# Side-chain swaps in a minibinder against a Vibrio outer membrane protein

Target sequence: MLSKGTSEVGVQGNLDFDYADDYLFNFNGSYGFFVEDNWEIGGKLNMSLSDNVEQYQLGAFTEYNFSTGSQWVPYVGASAQYAYGEAWNNDASGFNFQMAGGIKYFIHPQVALSAEVNYSKATDDIYANGEGKAQDDKTQILFGTRFYF

Starting binder sequence: DEKERRVKNTRENLEIILEIVKEEYEEAKKNKEDDKIIKVLEFIIIRLTMEIILLSIALKQLQ

Modelled complex:
Amino acid sequence: MLSKGTSEVGVQGNLDFDYADDYLFNFNGSYGFFVEDNWEIGGKLNMSLSDNVEQYQLGAFTEYNFSTGSQWVPYVGASAQYAYGEAWNNDASGFNFQMAGGIKYFIHPQVALSAEVNYSKATDDIYANGEGKAQDDKTQILFGTRFYF
Amino acid sequence: DEKERRVKNTRENLEIILEIVKEEYEEAKKNKEDDKIIKVLEFIIIRLTMEIILLSIALKQLQ
């Protein structure tokens, strides 16, 4: 299902219980279209939510899949988003750029599970590390499901 | 339309799962389950909701 003309809907995320004495929900939702075999472009929405954090990012992504003739499909991607959010009563905004690498496992021709490592670099300090310090980058691991139609 | 049918079926199945998880969430709150369990259920509910919304957008574009 990684052929030209296919659409993809995906949701991925993680739950971090060790985020500055709080929890953090990270979600990534995407809607893409294969402009060529194995090459997808689309829109992406990122959300980070906790008792003290509310951040949203909206942008575009591109992704390339390395079809292997098996159910396992490695991929790489890149994206750019506008980010806006609030953390501990402080507003932050800026542009965010992401680079990603991961693998898809097709449990059905139209459904894959995904695992992704994602590195983000922003124009402002829109992220916080596990100690609560502001920073302009973040690495995270995301798990999700991709639907193809 | 085959694409439309596939998306409709997937969304319907996810809606059924979402209702089941919501019932488990309410039971877990009523039983005062561990907070980590409550947060995991909340995470799953939000994720399923996002999937359903995206599939609804896809359906609208297919129709």

The target is an outer membrane beta-barrel domain-containing protein from the Vibrio harveyi group. The site is a largely hydrophobic stretch of its strands, including Val9, Val11, Phe25, Phe27, Tyr31, Phe147 and Phe149, with Phe17, Tyr23 and Gln110 in loops. The 63-residue binder lays its second helix across these strands, while its first helix meets Gln110, Phe147 and Phe149.

All structures and binding effects here are computed, not measured. Each candidate is compared with the working design, the best one so far.

## Ala58Gly

Binder Ala58, in the second helix, rests against the target's Tyr31 and Phe149. Would Ala58Gly hurt binding?

Yes, it is predicted to hurt badly, and no reliable complex emerges. Glycine removes the methyl group that meets both rings and also tends to loosen a helix. Either could be responsible.

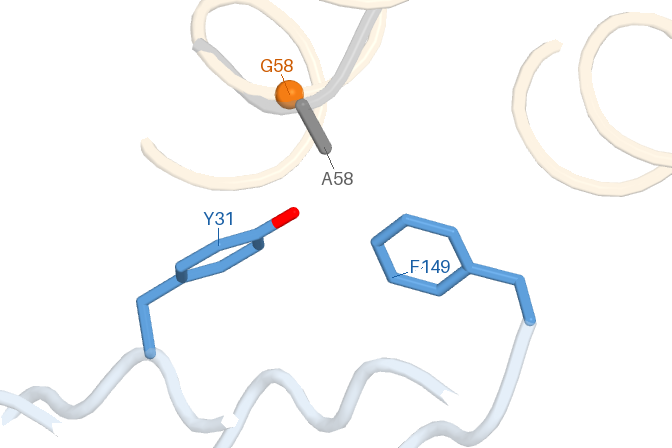
Ala58Gly beside target Tyr31 and Phe149, with the old side chain gray, the new one orange and target residues blue. In every panel, a dashed line is a polar contact in that particular model; some don't hold up in repeat predictions, and the text doesn't count them.

## Leu54Gln

One turn earlier, binder Leu54 covers the target's Val9 and Gly29. Is Leu54Gln worth synthesizing for tighter binding?

No, it is expected to bind far worse, and its placement becomes uncertain. Target Gly29 has no side chain, which probably leaves a hollow that suits leucine better than a polar amide.

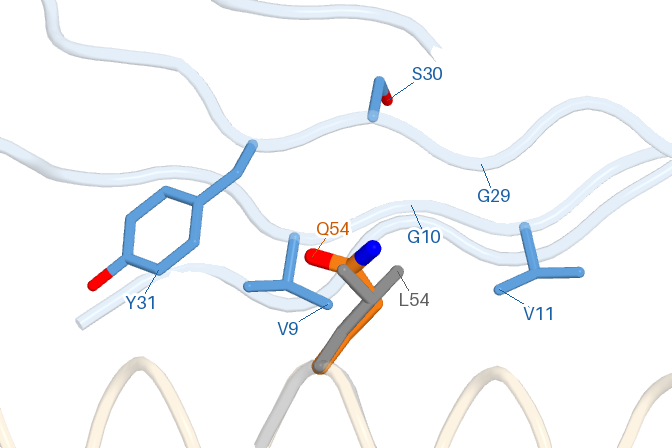
Leu54Gln laid onto the working design's pose, near target Val9, Gly29 and Tyr31.

## Ile46Tyr

Binder Ile46, midway along the second helix, touches the target's Phe25 and Phe27. Does Ile46Tyr increase binding, decrease it or leave it unchanged?

The prediction is a large decrease, with no dependable binding mode. Despite the aromatic neighbors, tyrosine's rigid ring and polar hydroxyl may fit poorly here.

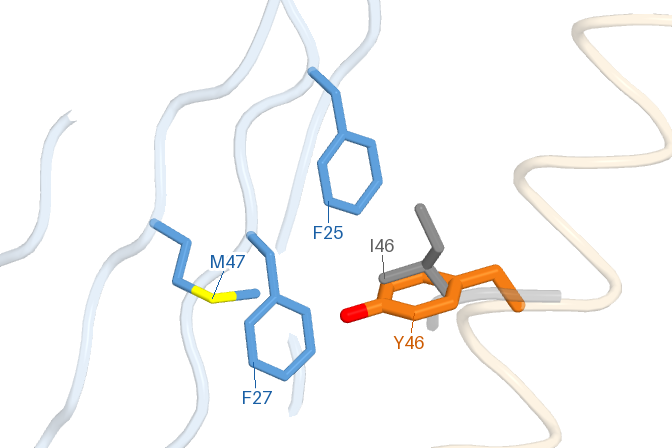
Ile46Tyr with target Phe25, Phe27 and Met47.

## Leu14Val/Val40Thr

Binder Leu14, in the first helix, grazes the target's Phe147, and Val40, in the second, leans on target Phe17. What is the impact of Leu14Val/Val40Thr?

Positive, according to the prediction, so this becomes the working design. Val14 settles against Phe147, while Thr40 only brushes target Leu15 and Phe17. Elsewhere, binder Lys39 leaves target Phe25, binder Met50 leaves target Met47, and binder Gln61 loses its hydrogen bond to target Tyr31. These mixed changes do not explain the gain, and neither swap can be credited alone.

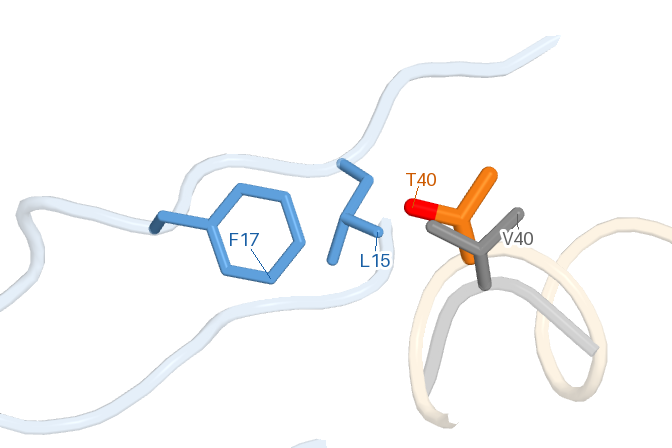
Val40Thr with target Leu15 and Phe17.

## Arg47Leu

Binder Arg47, in the second helix, lies against the target's Val11 and Phe27 and hydrogen-bonds to its Thr145. Before Arg47Leu goes on the order sheet, does it hurt binding?

Yes, predicted binding suffers greatly. Leucine keeps Val11 and Phe27 and adds target Gln12, but cannot bond to Thr145. Binder Val14 and Glu51 also leave target Phe147, although binder Lys39 gains a hydrogen bond to target Tyr23. Position 47 seems to need a polar tip as well as a carbon stem.

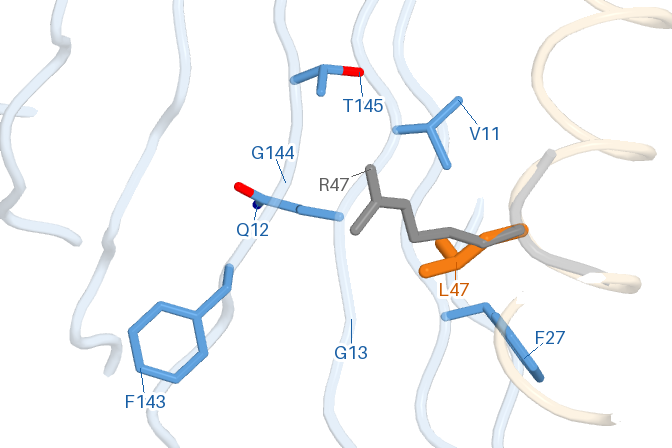
Arg47Leu with target Val11, Gln12, Phe27 and Thr145.

## Lys32Gly

Binder Lys32 sits in the loop between the helices, without any lasting target contact. Any binding penalty from Lys32Gly?

None is predicted, and no bonus either, so lysine stays. Glycine is likewise clear of the target. Binder Val14 slips off target Phe147, suggesting that this contact matters little.

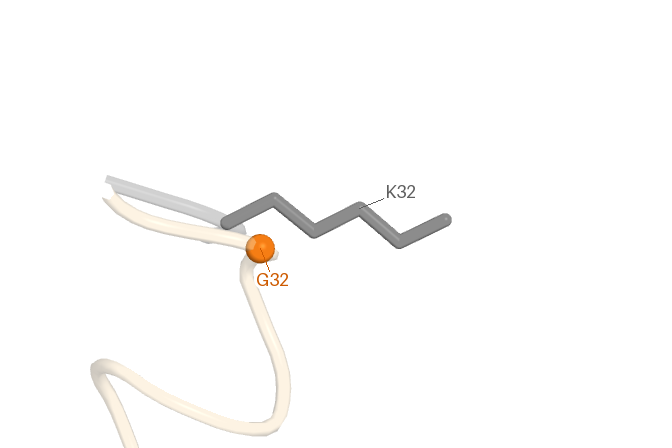
Lys32Gly, with no target residue close enough to draw.

## Lys36Met

Near the start of the second helix, binder Lys36 touches the target's Phe17. Would Lys36Met weaken the binder's hold?

Yes, severely in the prediction, which yields no trustworthy pose. Methionine is similar in length but uncharged, so lysine's charge may matter beside the ring or within the binder. The original contact alone does not explain so large a loss.

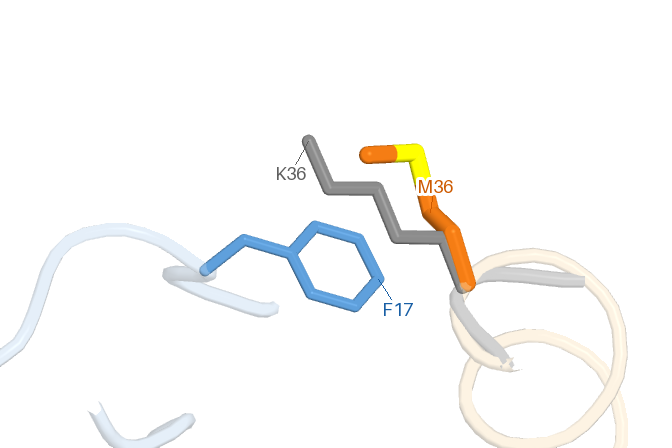
Lys36Met laid onto the working design's pose, beside target Phe17.

## Ile46Asn

Binder Ile46 still lies against the target's Phe25 and Phe27. Is Ile46Asn worth making?

No, its modelled binding is far worse, and it finds no convincing position on the target. Asparagine is short, polar and a poor helix former. Like tyrosine, it brings a polar group to rings that probably prefer a nonpolar partner.

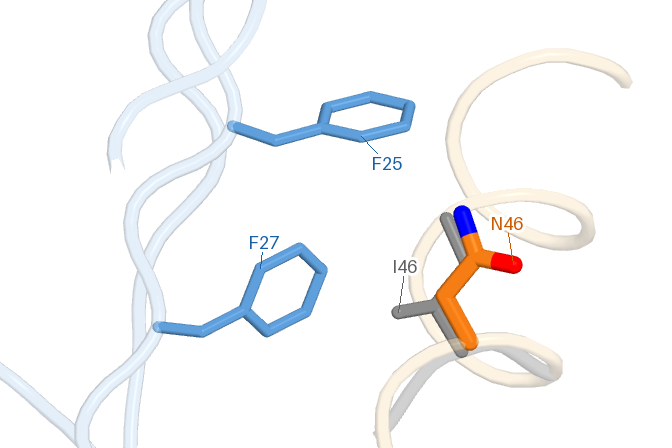
Ile46Asn laid onto the working design's pose, beside target Phe25 and Phe27.

## Glu42Asp

Binder Glu42, in the second helix, rests on the target's Phe25. Is binding increased, decreased or unchanged by Glu42Asp?

Sharply decreased, by prediction. Aspartate still reaches Phe25, but binder Val14 and Leu55 lose touch with target Phe147. The charge is the same, so the shorter chain or aspartate's weaker helix preference may be at fault. The local contact offers no explanation.

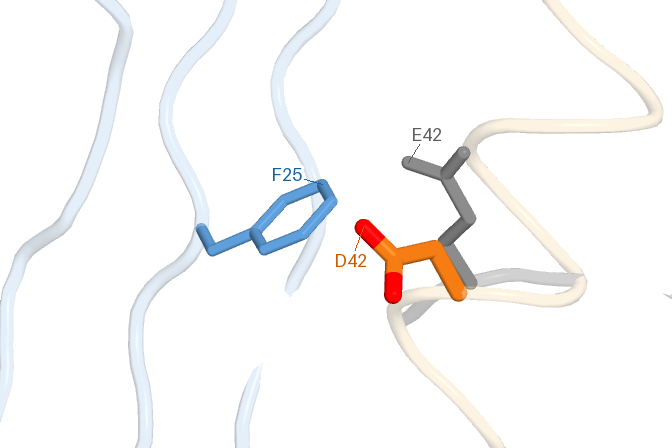
Glu42Asp beside target Phe25.

## Arg47Lys

Binder Arg47 combines packing on the target's Val11 and Phe27 with a hydrogen bond to its Thr145. How does Arg47Lys affect binding?

The computed effect is positive, and this candidate becomes the working design. Lysine keeps Val11 and the Thr145 bond, and here lies against target Gly144 instead of Phe27. It retains the charged hydrogen-bond donor that leucine lacks, and its slimmer tip may fit more easily than arginine's.

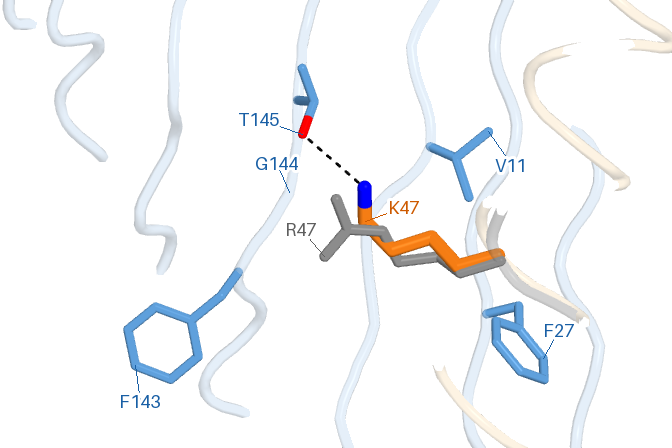
Arg47Lys with target Val11, Phe27, Gly144 and Thr145.

## Ile46Met

Binder Ile46 meets the target's Phe25 and Phe27 with a branched side chain. Would ordering Ile46Met cost any binding?

No, it is predicted to be essentially neutral, and isoleucine stays. Methionine reaches both rings. Set beside tyrosine and asparagine, this suggests that a medium-sized nonpolar side chain matters more than its exact shape.

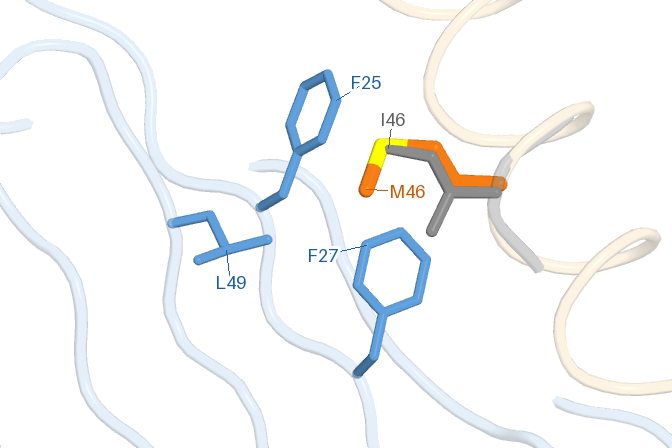
Ile46Met with target Phe25, Phe27 and Leu49.

## Phe43Leu/Ile57Val

In the second helix, binder Phe43 spreads across the target's Gly13, Asn14, Leu15, Phe25 and Phe27, while Ile57 touches target Tyr31. Is there a penalty for Phe43Leu/Ile57Val?

Yes, a heavy predicted penalty, with no reliable docked arrangement. Both swaps remove hydrophobic surface. Phe43's broad footprint makes it a natural suspect, but this pair cannot separate the two effects.

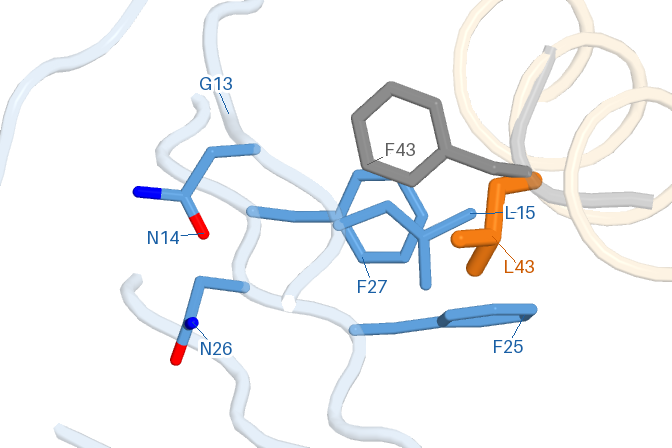
Phe43Leu laid onto the working design's pose, near target Gly13, Leu15, Phe25 and Phe27.

## Val7Tyr

Binder Val7, in the first helix, sits against the target's Phe149. Would Val7Tyr hurt how the binder sticks?

Yes, it is expected to hurt a great deal, and the complex is no longer modelled with confidence. Tyrosine is much larger than valine and may crowd the space beside Phe149.

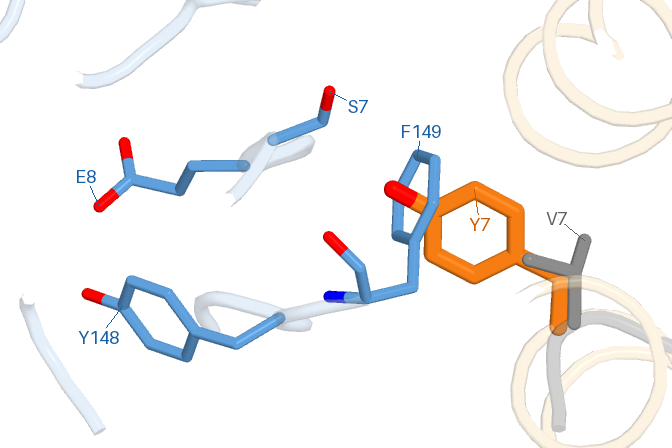
Val7Tyr laid onto the working design's pose, near target Tyr148 and Phe149.

## Thr40Lys

Binder Thr40 only skims the target's Leu15 and Phe17. Does Thr40Lys merit synthesis if tighter binding is the goal?

Probably not, as predicted binding looks unchanged, so threonine stays. Lysine lies against Phe17, while binder Leu55 loses contact with target Phe147. Position 40 is at the edge of the site, where a charged tip can presumably point away.

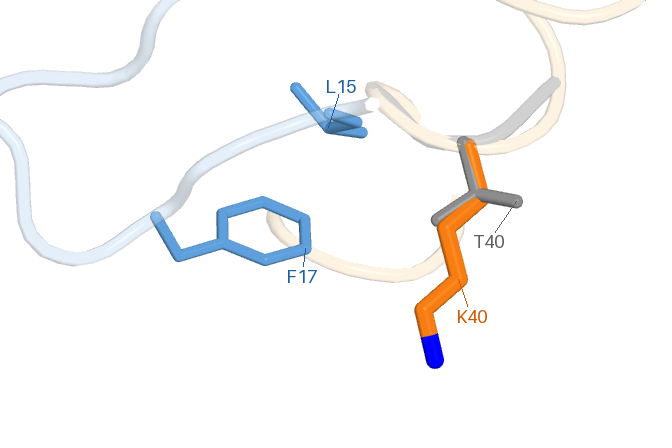
Thr40Lys with target Leu15 and Phe17.

## Lys3Gln/Glu42Asp

At the start of the first helix, binder Lys3 touches the target's Phe149 and hydrogen-bonds to the backbone of its Gly5. Binder Glu42 rests on target Phe25. Does Lys3Gln/Glu42Asp raise binding, lower it or leave it alone?

It lowers predicted binding. Both new residues keep their ring contacts, but the bond to Gly5 disappears. Glu42Asp is already unfavorable alone in an earlier working design, so the loss cannot be pinned on that bond.

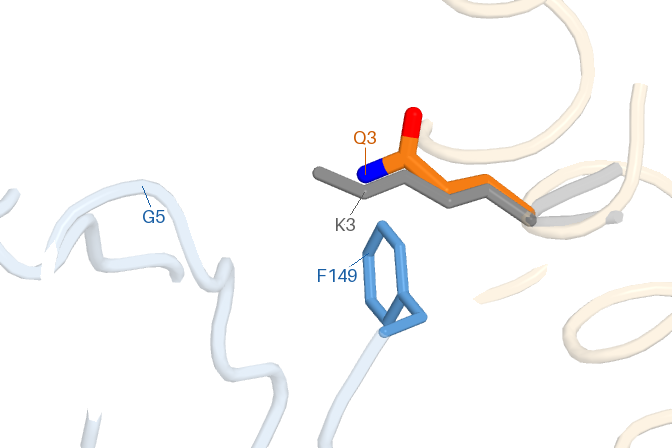
Lys3Gln with target Gly5 and Phe149.

## Leu62Met

At the end of the second helix, binder Leu62 touches the target's Phe149. What impact does Leu62Met have?

A negligible one in the prediction, so leucine is kept. Methionine makes the same contact, and the helix end probably has room for either hydrophobic shape.

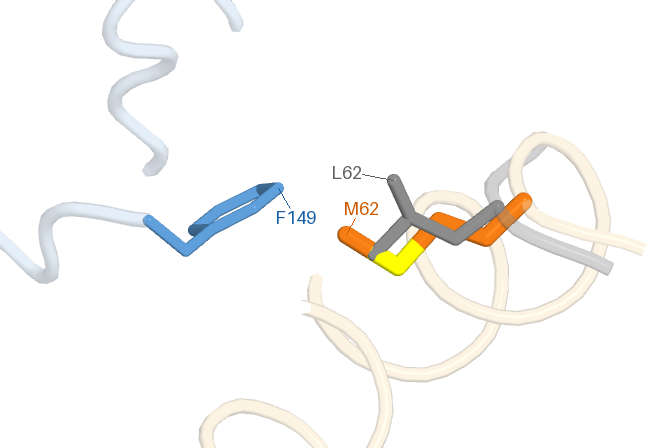
Leu62Met beside target Phe149.

## Arg6Tyr

Binder Arg6, in the first helix, lies against the target's loop residue Gln110. Before Arg6Tyr is ordered, does it harm binding?

No, it is predicted to help, and it joins the working design. Tyrosine stays against Gln110, hydrogen-bonds to its backbone and reaches target Phe149. Binder Lys39 regains target Phe25, while binder Val14 and Leu55 leave target Phe147. A ring with a hydroxyl probably suits this spot because it serves both an aromatic neighbor and a polar backbone.

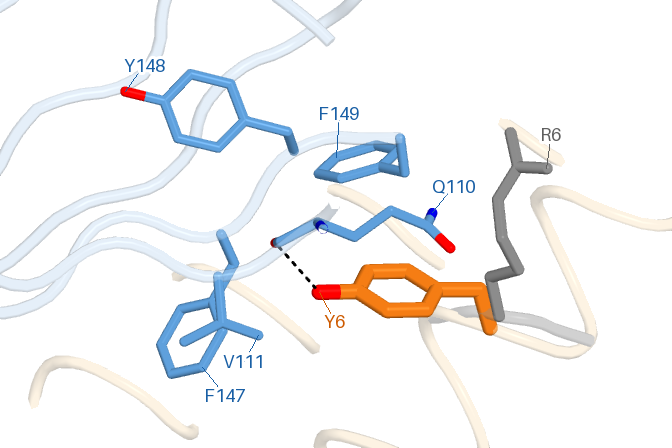
Arg6Tyr with target Gln110, Val111 and Phe149.

## Val7Thr/Glu42Arg

Binder Val7 contacts the target's Phe149, and binder Glu42 contacts its Phe25. Any penalty from Val7Thr/Glu42Arg?

Yes, the computed penalty is large. Arg42 keeps Phe25 and adds a hydrogen bond to target Tyr23, but Thr7 hardly reaches Phe149. Binder Tyr6 trades target Phe149 for His108, binder Lys3 loses its bond to target Gly5, and binder Leu54 leaves target Gly29, though binder Leu55 regains target Phe147. Looser packing around Phe149 is a plausible cause, but either swap could be responsible.

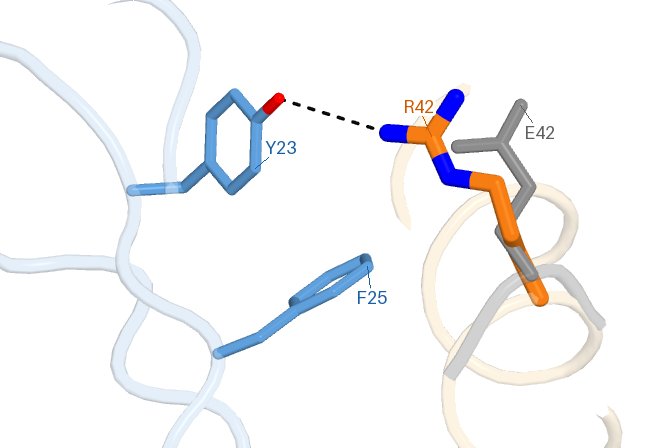
Glu42Arg with target Tyr23 and Phe25.

## Leu62Tyr

Binder Leu62 still rests on the target's Phe149. Would Leu62Tyr hurt binding?

No real effect is predicted, and leucine remains. Tyrosine also lies against Phe149. As with methionine, the helix end seems to accept a different shape without profiting from it.

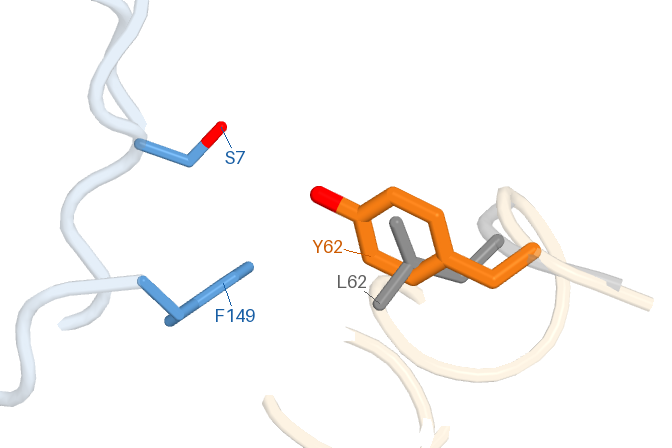
Leu62Tyr with target Ser7 and Phe149.

## Arg6Tyr/Leu14Val/Val40Thr/Arg47Lys

Which design comes out best?

The one carrying these four swaps. It is predicted to bind far better than the starting design, with a confidently modelled interface.

Final binder sequence: DEKERYVKNTRENVEIILEIVKEEYEEAKKNKEDDKIIKTLEFIIIKLTMEIILLSIALKQLQ

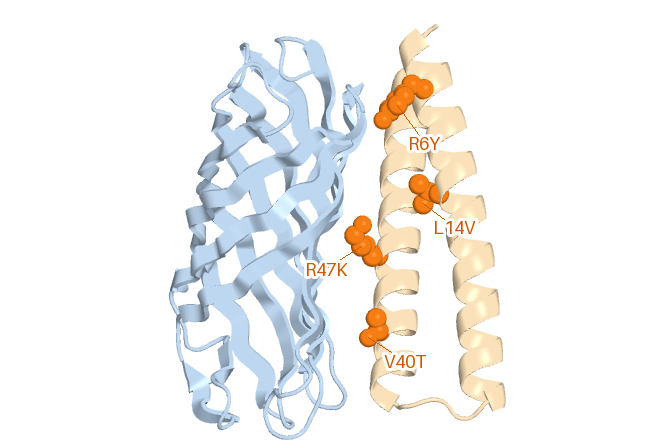
The whole final complex, with the target pale blue, the binder pale orange and side chains that differ from the start as orange spheres.

## What does this target want from a binder?

The predictions favor a hydrophobic helix face across the strands. Binder Phe43 and Ile46 cover the target's Phe25 and Phe27, with methionine also accepted at 46. Binder Leu54 covers target Val9 and Gly29, and binder Ala58 meets target Tyr31 and Phe149. Binder Met50, Glu51 and Leu55 add packing but are untested by swaps.

Polar groups are favored at particular spots: lysine at binder position 47 to reach target Thr145, and tyrosine at 6 to bridge target Gln110 and Phe149. The predictions also favor keeping binder Val7 against target Phe149, binder Lys36 by target Phe17 and binder Glu42 on target Phe25. Binder positions 32, 40 and 62 tolerate the alternatives tried.

They disfavor polar side chains at binder positions 46 and 54, a bulky ring at 7, glycine at 58, aspartate at 42, shrinking 43 and 57 together, and nonpolar replacements for the charged residues at 36 and 47.